Tuning a nanobody against a single-stranded DNA-binding protein

The target is a single-stranded DNA-binding protein from Flavobacteriales. Its binding site for the nanobody lies mostly on beta strands and mixes aromatic, aliphatic, polar and charged side chains.

Target sequence: MKNKVQLIGYVGQDPEFRNFENEVSRLKCSIATHDRVKNAEGAYEDRTVWHNVVMFNKLASRASKILKRGDLCAIEGSLSYYSYTNTEQQSVNRTDVVARDFAYLGNASAKEPKSVEETA

Starting nanobody: QVQLQESGGGLVQAGGSLRLSCAAAGRYSNLSAVGWFRQAPGKEREFVGTMFIFYGVPYYADSVKGRFIISRDNAKNTVYLQMNSLKPEDTAVYYCAADDESHDGRDGYDYWGQGTQVTVSS

Co-folded model of the target and the binder:
């Protein structure tokens, strides 16, 4: 494996899905990962990093039906770097994770899971 | 406000090759998917292939797989369709189409070219 990324984090906003013809499709989403880091006073602070994720075709179609804003998910993919010139003639650099797979891991707003109730 | 222009069509004998070009005039910065389509007289438009140009990820129709290659030239903001081992059945008007990434949330392609004729004689 020469280029591998794994992210575990939260979907920032509802993914953007575009269906082209003939089973060609693309999904874009942002994933937040959180670290706890120690500041100069010895207190822990939350640090958030945002990642751009893109998916294609059958994977994109499946993700568009499953992933929503606030969901916890895992992404497996690879880094892709590109640049383009915007309409203001500025070079814009982008880094995306091109996903090969994802897994839904739960909803962040679900605070009382049934598993804490007594089971018989 | 993007105009797409195909070029490179013409007459070629069966077994020959042609390379089509799809060039964008106007704003170049947000095109991220480029598709190739073709339409023969009296038939519906047929998908040929698509490339997500920032990632170099191509997809082809079965009828052209292994014979046609989509590529790009970032310096000129141009996408190519290399057509090899041409058959009379490949005779059609070829169109390129592109998305505008700033118009996410819409299906299909945002811009279409006017087409270029490819004629393959036996």
């Amino acid at each position: 494996m020469k280029n591998k990324v794994q992210l575990i984090g939260y979907v920032g906003q509802d993914p953007e899905f575009r269906n082209f013809e003939n089973e060609v499709s693309r999904l874009k989403c942002s994933i937040a990962t959180h670290d706890r880091v120690k500041n100069a006073e010895g207190a822990y602070e939350d640090r958030t990093v945002w990642h751009n994720v893109v998916m294609f075709n059958k994977l994109a179609s499946r993700a568009s039906k499953i992933l929503k804003r606030g969901d916890l998910c895992a992404i497996e993919g690879s880094l892709s770097y590109y640049s383009y010139t915007n309409t203001e003639q500025q070079s814009v650099n982008r880094t995306d994770v091109v996903a090969r797979d994802f897994a839904y891991l739960g909803n962040a707003s679900a605070k009382e899971p049934k598993s804490v109730e007594e089971t018989a | 406000q993007v105009q797409l222009q195909e070029s490179g069509g013409g007459l070629v004998q069966a077994g020959g090759s042609l390379r089509l070009s799809c060039a964008a005039a106007g704003r170049y910065s947000n095109l991220s998917a480029v598709g190739w389509f073709r339409q023969a007289p009296g038939k519906e438009r047929e998908f040929v292939g698509t490339m997500f140009i920032f990632y170099g990820v191509p997809y082809y129709a079965d009828s052209v797989k292994g014979r046609f290659i989509i590529s790009r030239d970032n310096a000129k903001n141009t996408v190519y369709l290399q057509m090899n081992s041409l058959k009379p059945e490949d005779t059609a008007v070829y169109y390129c189409a592109a998305d505008d990434e700033s118009h996410d949330g819409r299906d299909g392609y945002d811009y279409w070219g006017q087409g270029t004729q490819v004629t393959v004689s036996s």

Every structure and binding outcome here comes from computation, not experiment. Numbering runs sequentially along each chain, without an antibody scheme, and residues belong to the nanobody unless assigned to the target. Each mutant is made from the running best, initially the starting design.

The predicted outcome for Y55N in CDR2 with G108P in CDR3, against the running best, is a large loss. Tyr55 lies against target Val54, Phe56, Ser80, Tyr82 and Val98 and hydrogen bonds to target Asp96, whereas the shorter Asn55 holds none of these contacts. Pro108 trades glycine's backbone hydrogen bonds for packing against target Asn19 and Phe20. Vacating the largely hydrophobic patch around Tyr55 is a plausible cause.

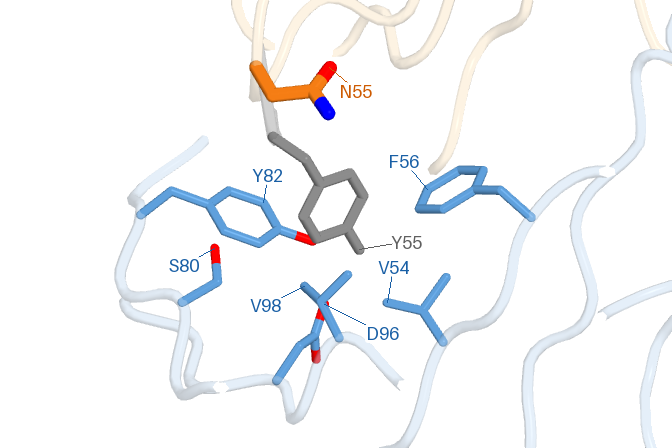
Y55N, with the old side chain gray, the new one orange, and target residues including Phe56, Tyr82 and Asp96 blue. In every panel, a dashed line is a polar contact in that particular model; only those that persist from model to model count as bonds in the text.

Given F54P in CDR2 and D110E in CDR3, the nanobody is predicted to bind worse. Proline keeps contact with target Tyr82 but loses target Tyr84. Glu110, although still acidic, drops the salt bridge to target Arg18, which suggests that side-chain length matters as well as charge.

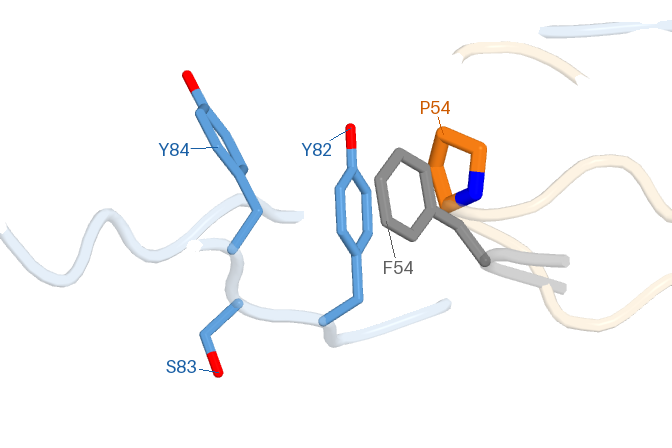
F54P beside target Tyr82, Ser83 and Tyr84.

For the mutant with S29I in CDR1 and F52Y in CDR2, predicted affinity is far lower. Ile29 lets go of target Asn86. Phe52 sits among target Phe20, Val24, Arg26 and Phe56; tyrosine keeps only the last and hydrogen bonds to the target's Asn57 and Ser25 backbone. The new polar bonds apparently do not repay the lost packing.

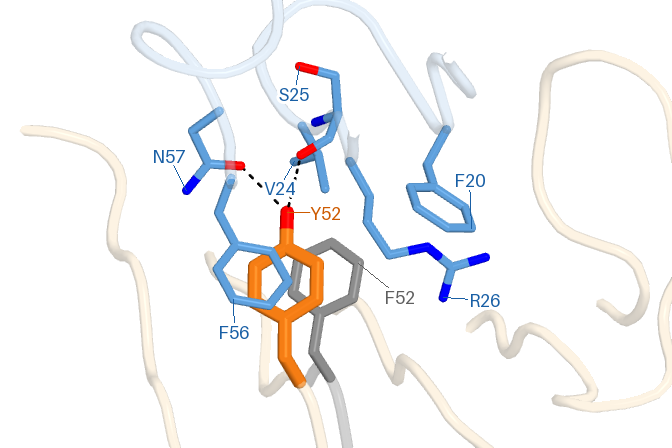
F52Y among target Phe20, Val24, Ser25, Arg26, Phe56 and Asn57.

D104S with G108P, both in CDR3, is predicted to make the nanobody a stronger binder. Asp104 forms salt bridges with target Arg26 and Lys28 but also sits near the target's acidic Glu16, so serine may relieve a repulsion. Pro108 rests against target Asn19 and Phe20, and Tyr109 gains a hydrogen bond to the latter's backbone. This mutant becomes the running best, and its tolerance of proline points to Y55N as the earlier liability.

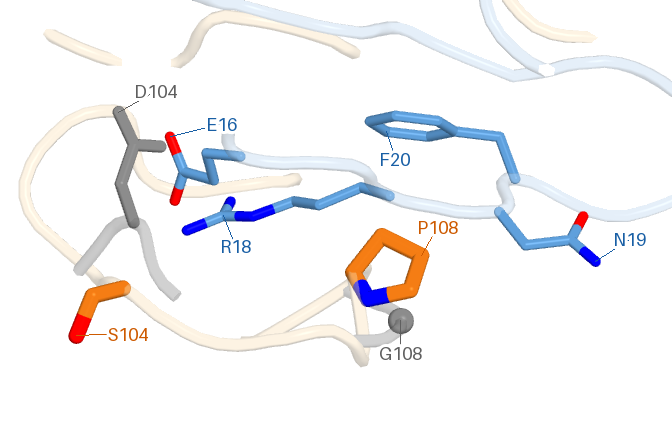
G108P and D104S near target Glu16, Arg18, Asn19 and Phe20, with the old binder laid onto the new pose.

The computed outcome for N30S and A33V in CDR1 with D99P in CDR3 is a gain. Ser30 stays against target Tyr84 and adds hydrogen bonds to the backbone of target Thr85. Val33 and Pro99 offer target Phe20 more nonpolar surface, which may outweigh losing Asp99's salt bridges to target Arg18 and Arg26. All three substitutions are carried forward.

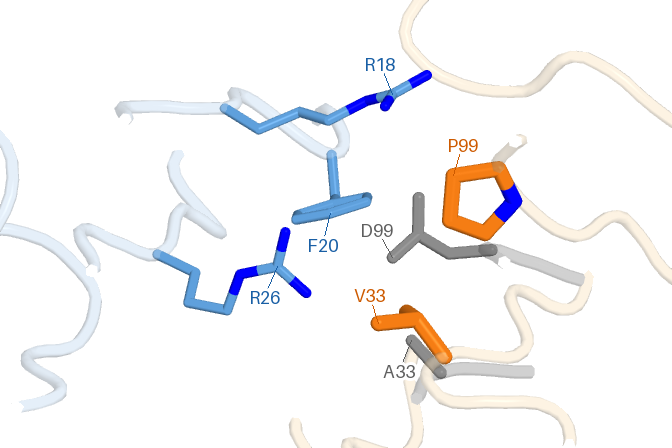
D99P and A33V near target Arg18, Phe20 and Arg26.

With S29I and Y55W, the nanobody is expected to bind worse. Ile29 loses target Asn86 and Thr87. Trp55 retains most of tyrosine's contacts, including the bond to target Asp96, but Ser30 and Tyr109 each lose a hydrogen bond, perhaps because the larger ring shifts the binder.

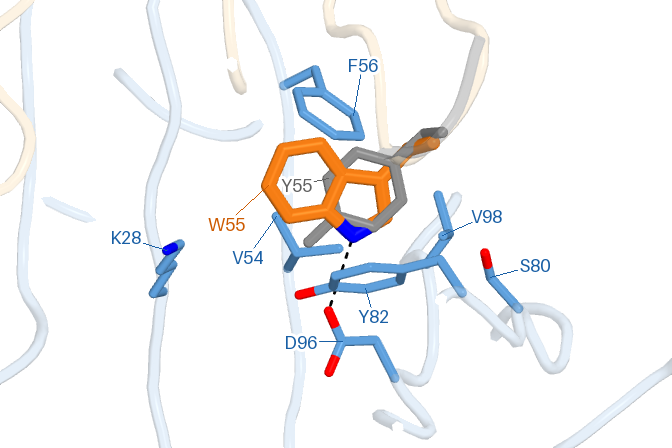
Y55W among target Lys28, Val54, Phe56, Tyr82, Asp96 and Val98.

For Y28T and V33A in CDR1 with H103I in CDR3, modelled affinity is far below the running best. Thr28 no longer reaches target Gln89, Ala33 only grazes target Phe20, and Ile103 lacks histidine's backbone hydrogen bond to target Arg18. Ser29 and Ser30 also lose contacts, suggesting a general loosening of CDR1.

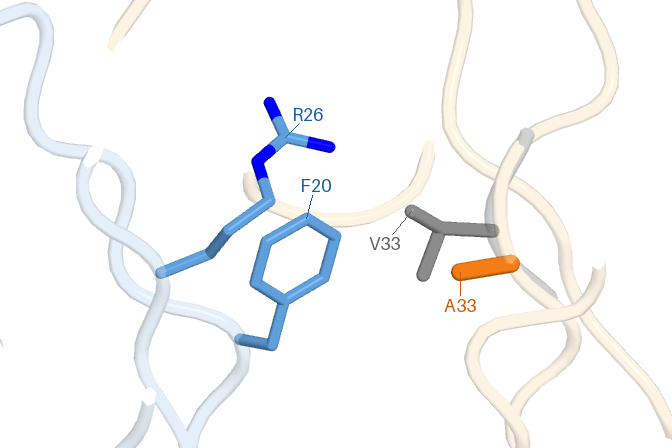
V33A beside target Phe20 and Arg26.

S32R in CDR1 with F52Y is predicted to make binding much weaker. The mutant cannot be placed reliably on the target, so its contacts are unknown. Arg32 would bring a positive charge near target Arg26, and Tyr52 would again put a hydroxyl into a mostly nonpolar site.

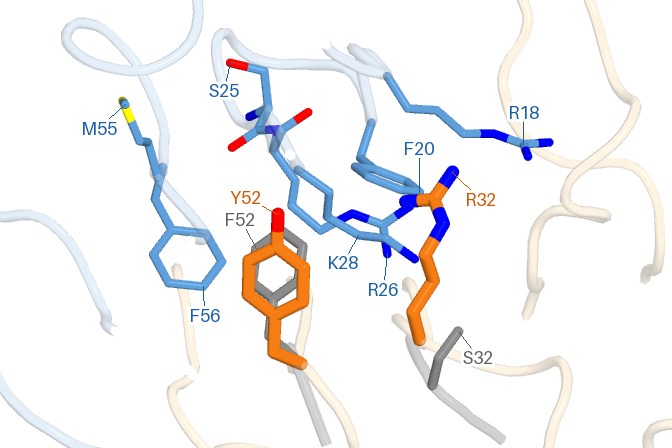
F52Y and S32R laid onto the earlier design's pose, near target Phe20, Arg26 and Phe56.

The modelled outcome for Y55F with Y109G in CDR3 is a large loss, and no dependable binding geometry emerges. Phenylalanine lacks the hydroxyl that bonds to target Asp96, while glycine removes the side chain that covers target Phe20. Either change could be responsible.

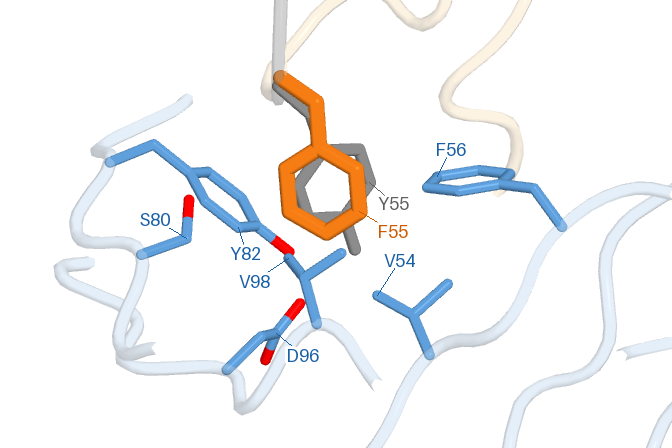
Y55F laid onto the earlier design's pose, near target Phe56, Tyr82 and Asp96.

If given Y109R and D110N, the nanobody is expected to bind far worse. Its position on the target becomes uncertain. The substitutions remove an aromatic partner of target Phe20 and the acid paired with target Arg18, and the added positive charge may repel that arginine.

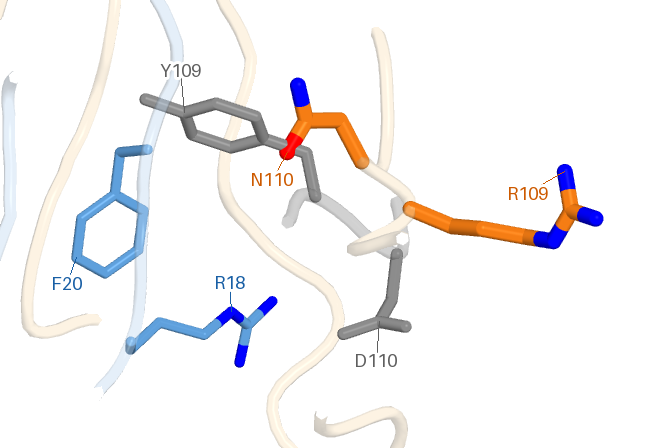
Y109R and D110N near target Arg18 and Phe20.

For the S30F and P108F mutant, predicted affinity is lower. Phe30 still meets target Tyr84 but gives up serine's hydrogen bonds to target Thr85, and neighboring Ser29 loses its packing. Phe108 picks up target Arg18 and Asn19 while leaving target Phe20. Compact residues may simply fit these positions better.

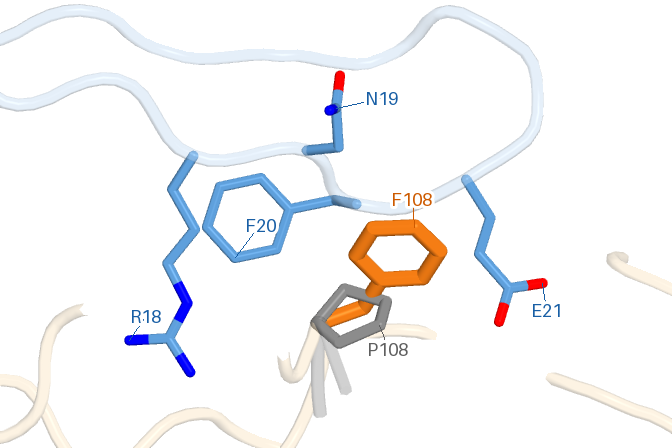
P108F beside target Arg18, Asn19, Phe20 and Glu21.

V57L in CDR2 with D107K in CDR3 is predicted to strengthen binding. Val57 has no stable partner, whereas the longer leucine reaches target Phe56, plausibly extending the hydrophobic interface. Lys107 hydrogen bonds to target Arg18 as His103 ceases to, but through its backbone, so the contact shows no role for its charge. Both substitutions join the running best.

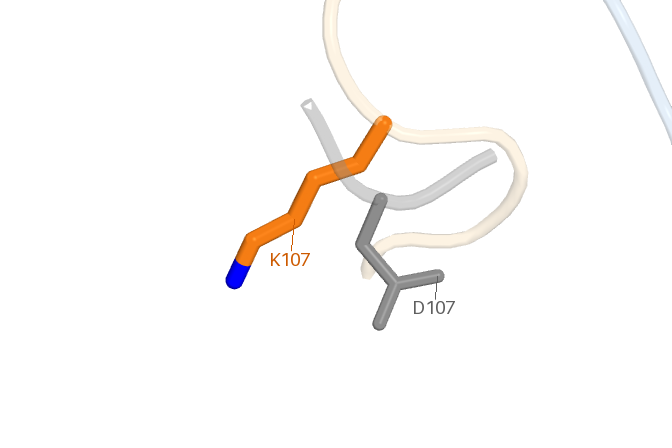
D107K, with no target residue close enough to be drawn.

The predicted outcome for D100S, E101T and Y109F, all in CDR3, is a large loss, with no trustworthy model of the complex. In the running best, Asp100's backbone bonds to target Arg18, Glu101 pairs with target Arg26, and Tyr109 bonds to the backbone of target Phe20. Removing two acids and the tyrosine hydroxyl probably leaves a poorer match to this basic surface.

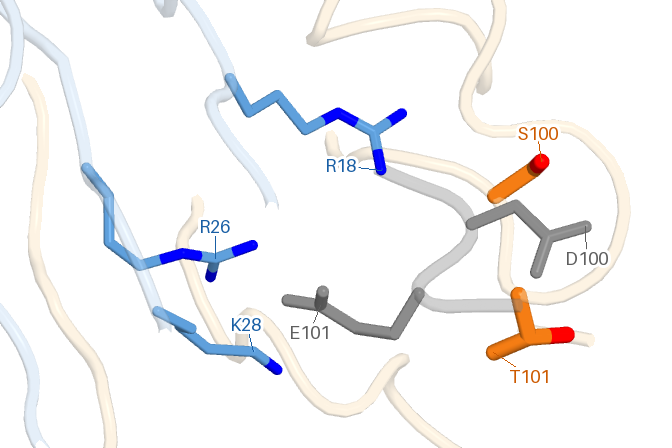
E101T and D100S laid onto the earlier design's pose, near target Arg18, Arg26 and Lys28.

Given Y28T and P99H, the nanobody is expected to bind worse. His99 keeps proline's contact with target Phe20 and adds target Arg18. Thr28 again loses target Gln89, and Ser30 again loses contacts with target Tyr84 and Thr85. The repetition suggests that a ring at position 28 helps seat CDR1.

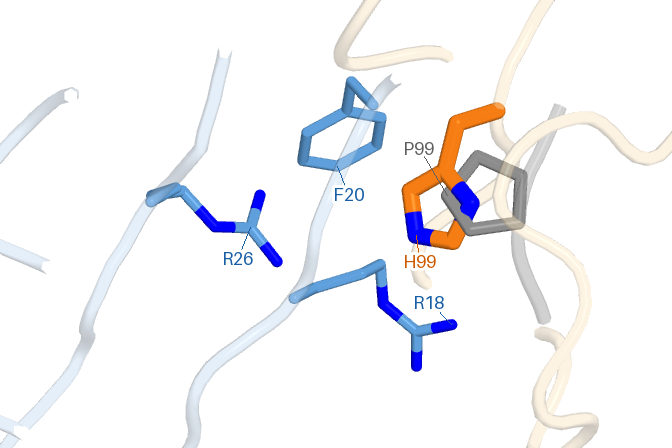
P99H near target Arg18, Phe20 and Arg26.

For S29T, L57E and P108L together, computed affinity is far lower. Thr29 and Leu108 keep their predecessors' partners, while Glu57 scarcely reaches target Phe56. A carboxylate is a poor replacement for leucine beside that ring, although the contacts alone do not explain so large a drop.

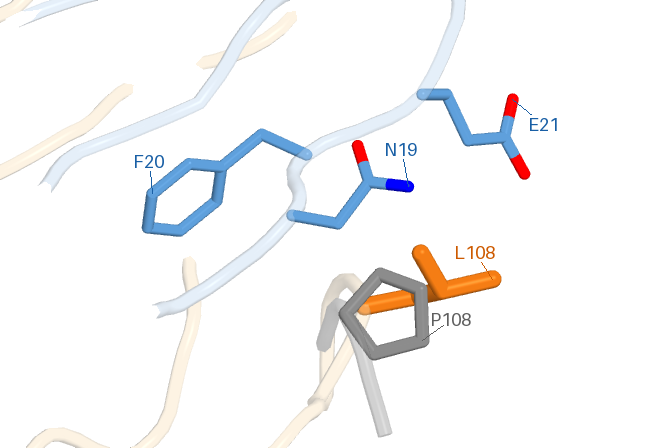
P108L beside target Asn19, Phe20 and Glu21.

R27F and Y28W in CDR1 with D110R are predicted to weaken binding greatly. Position 27 has no lasting contact before or after, and Trp28 loses target Gln89. Reversing the charge at 110 removes the salt bridge to target Arg18 and may add repulsion. Glu101 also parts from target Arg26.

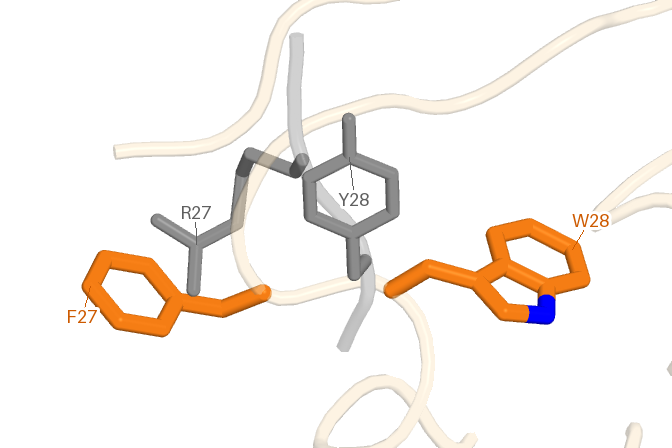
Y28W and R27F, with the old binder laid onto the new pose and no target residue close enough to be drawn.

The computed outcome for T50W and F54W in CDR2 with P99Y is a large loss. Thr50 normally touches target Val24, Phe54 target Tyr82 and Tyr84, and Pro99 target Phe20. Enlarging all three may overcrowd the interface, but the mutant's placement is too uncertain to confirm this.

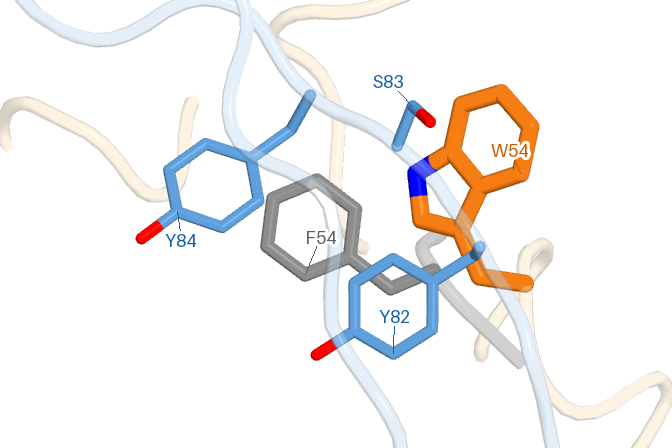
F54W beside target Tyr82, Ser83 and Tyr84.

With R27Y and Y28F, the nanobody is expected to bind about as well as before. Position 27 still has no steady partner, and Phe28 meets target Gln89 as tyrosine does, so this hydroxyl appears dispensable. The running best is unchanged.

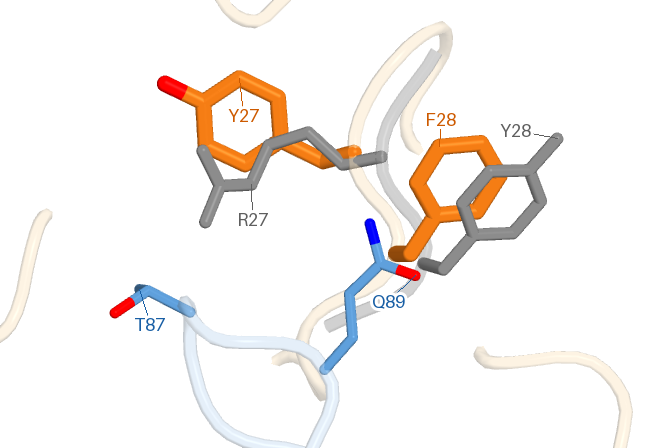
Y28F and R27Y near target Thr87 and Gln89.

The best design overall carries N30S, A33V, V57L, D99P, D104S, D107K and G108P. Its interface is modelled with confidence, and it is predicted to bind far better than the starting nanobody.

Final sequence: QVQLQESGGGLVQAGGSLRLSCAAAGRYSSLSVVGWFRQAPGKEREFVGTMFIFYGLPYYADSVKGRFIISRDNAKNTVYLQMNSLKPEDTAVYYCAAPDESHSGRKPYDYWGQGTQVTVSS

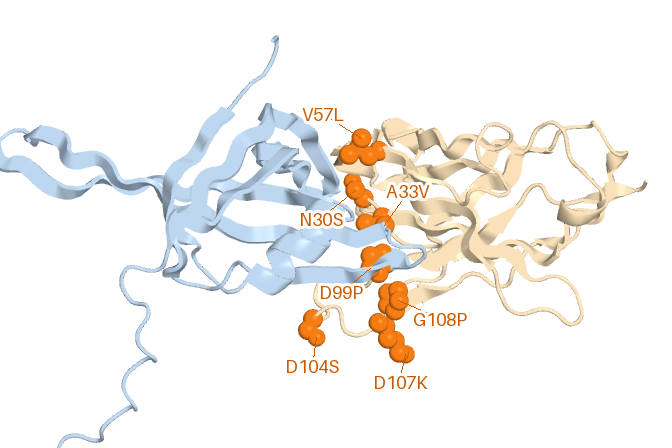
The final complex, with the target pale blue, the binder pale orange and side chains that differ from the start as orange spheres.

The predictions favor a binder that covers the target's aromatic residues closely. In CDR2, this means Phe52, Tyr55 and a nonpolar Leu57 around target Phe56, with Tyr55 also bonding to target Asp96 and Phe54 lying against target Tyr82 and Tyr84. Target Phe20 suits compact, nonpolar Val33, Pro99 and Pro108 alongside Tyr109. Acids are favored at 101 and 110, facing target Arg26 and Arg18, while a neutral residue suits 104, where aspartate sits near target Glu16. In CDR1, the favored arrangement is tyrosine or phenylalanine at 28 followed by two serines.

Because the substitutions come in groups, these individual preferences remain inferences. The predictions argue against tyrosine at 52, replacing Phe54, Tyr55 or Tyr109, bulk at 29 or 30, an acid at 57, and any change that breaks the salt bridge made by Asp110.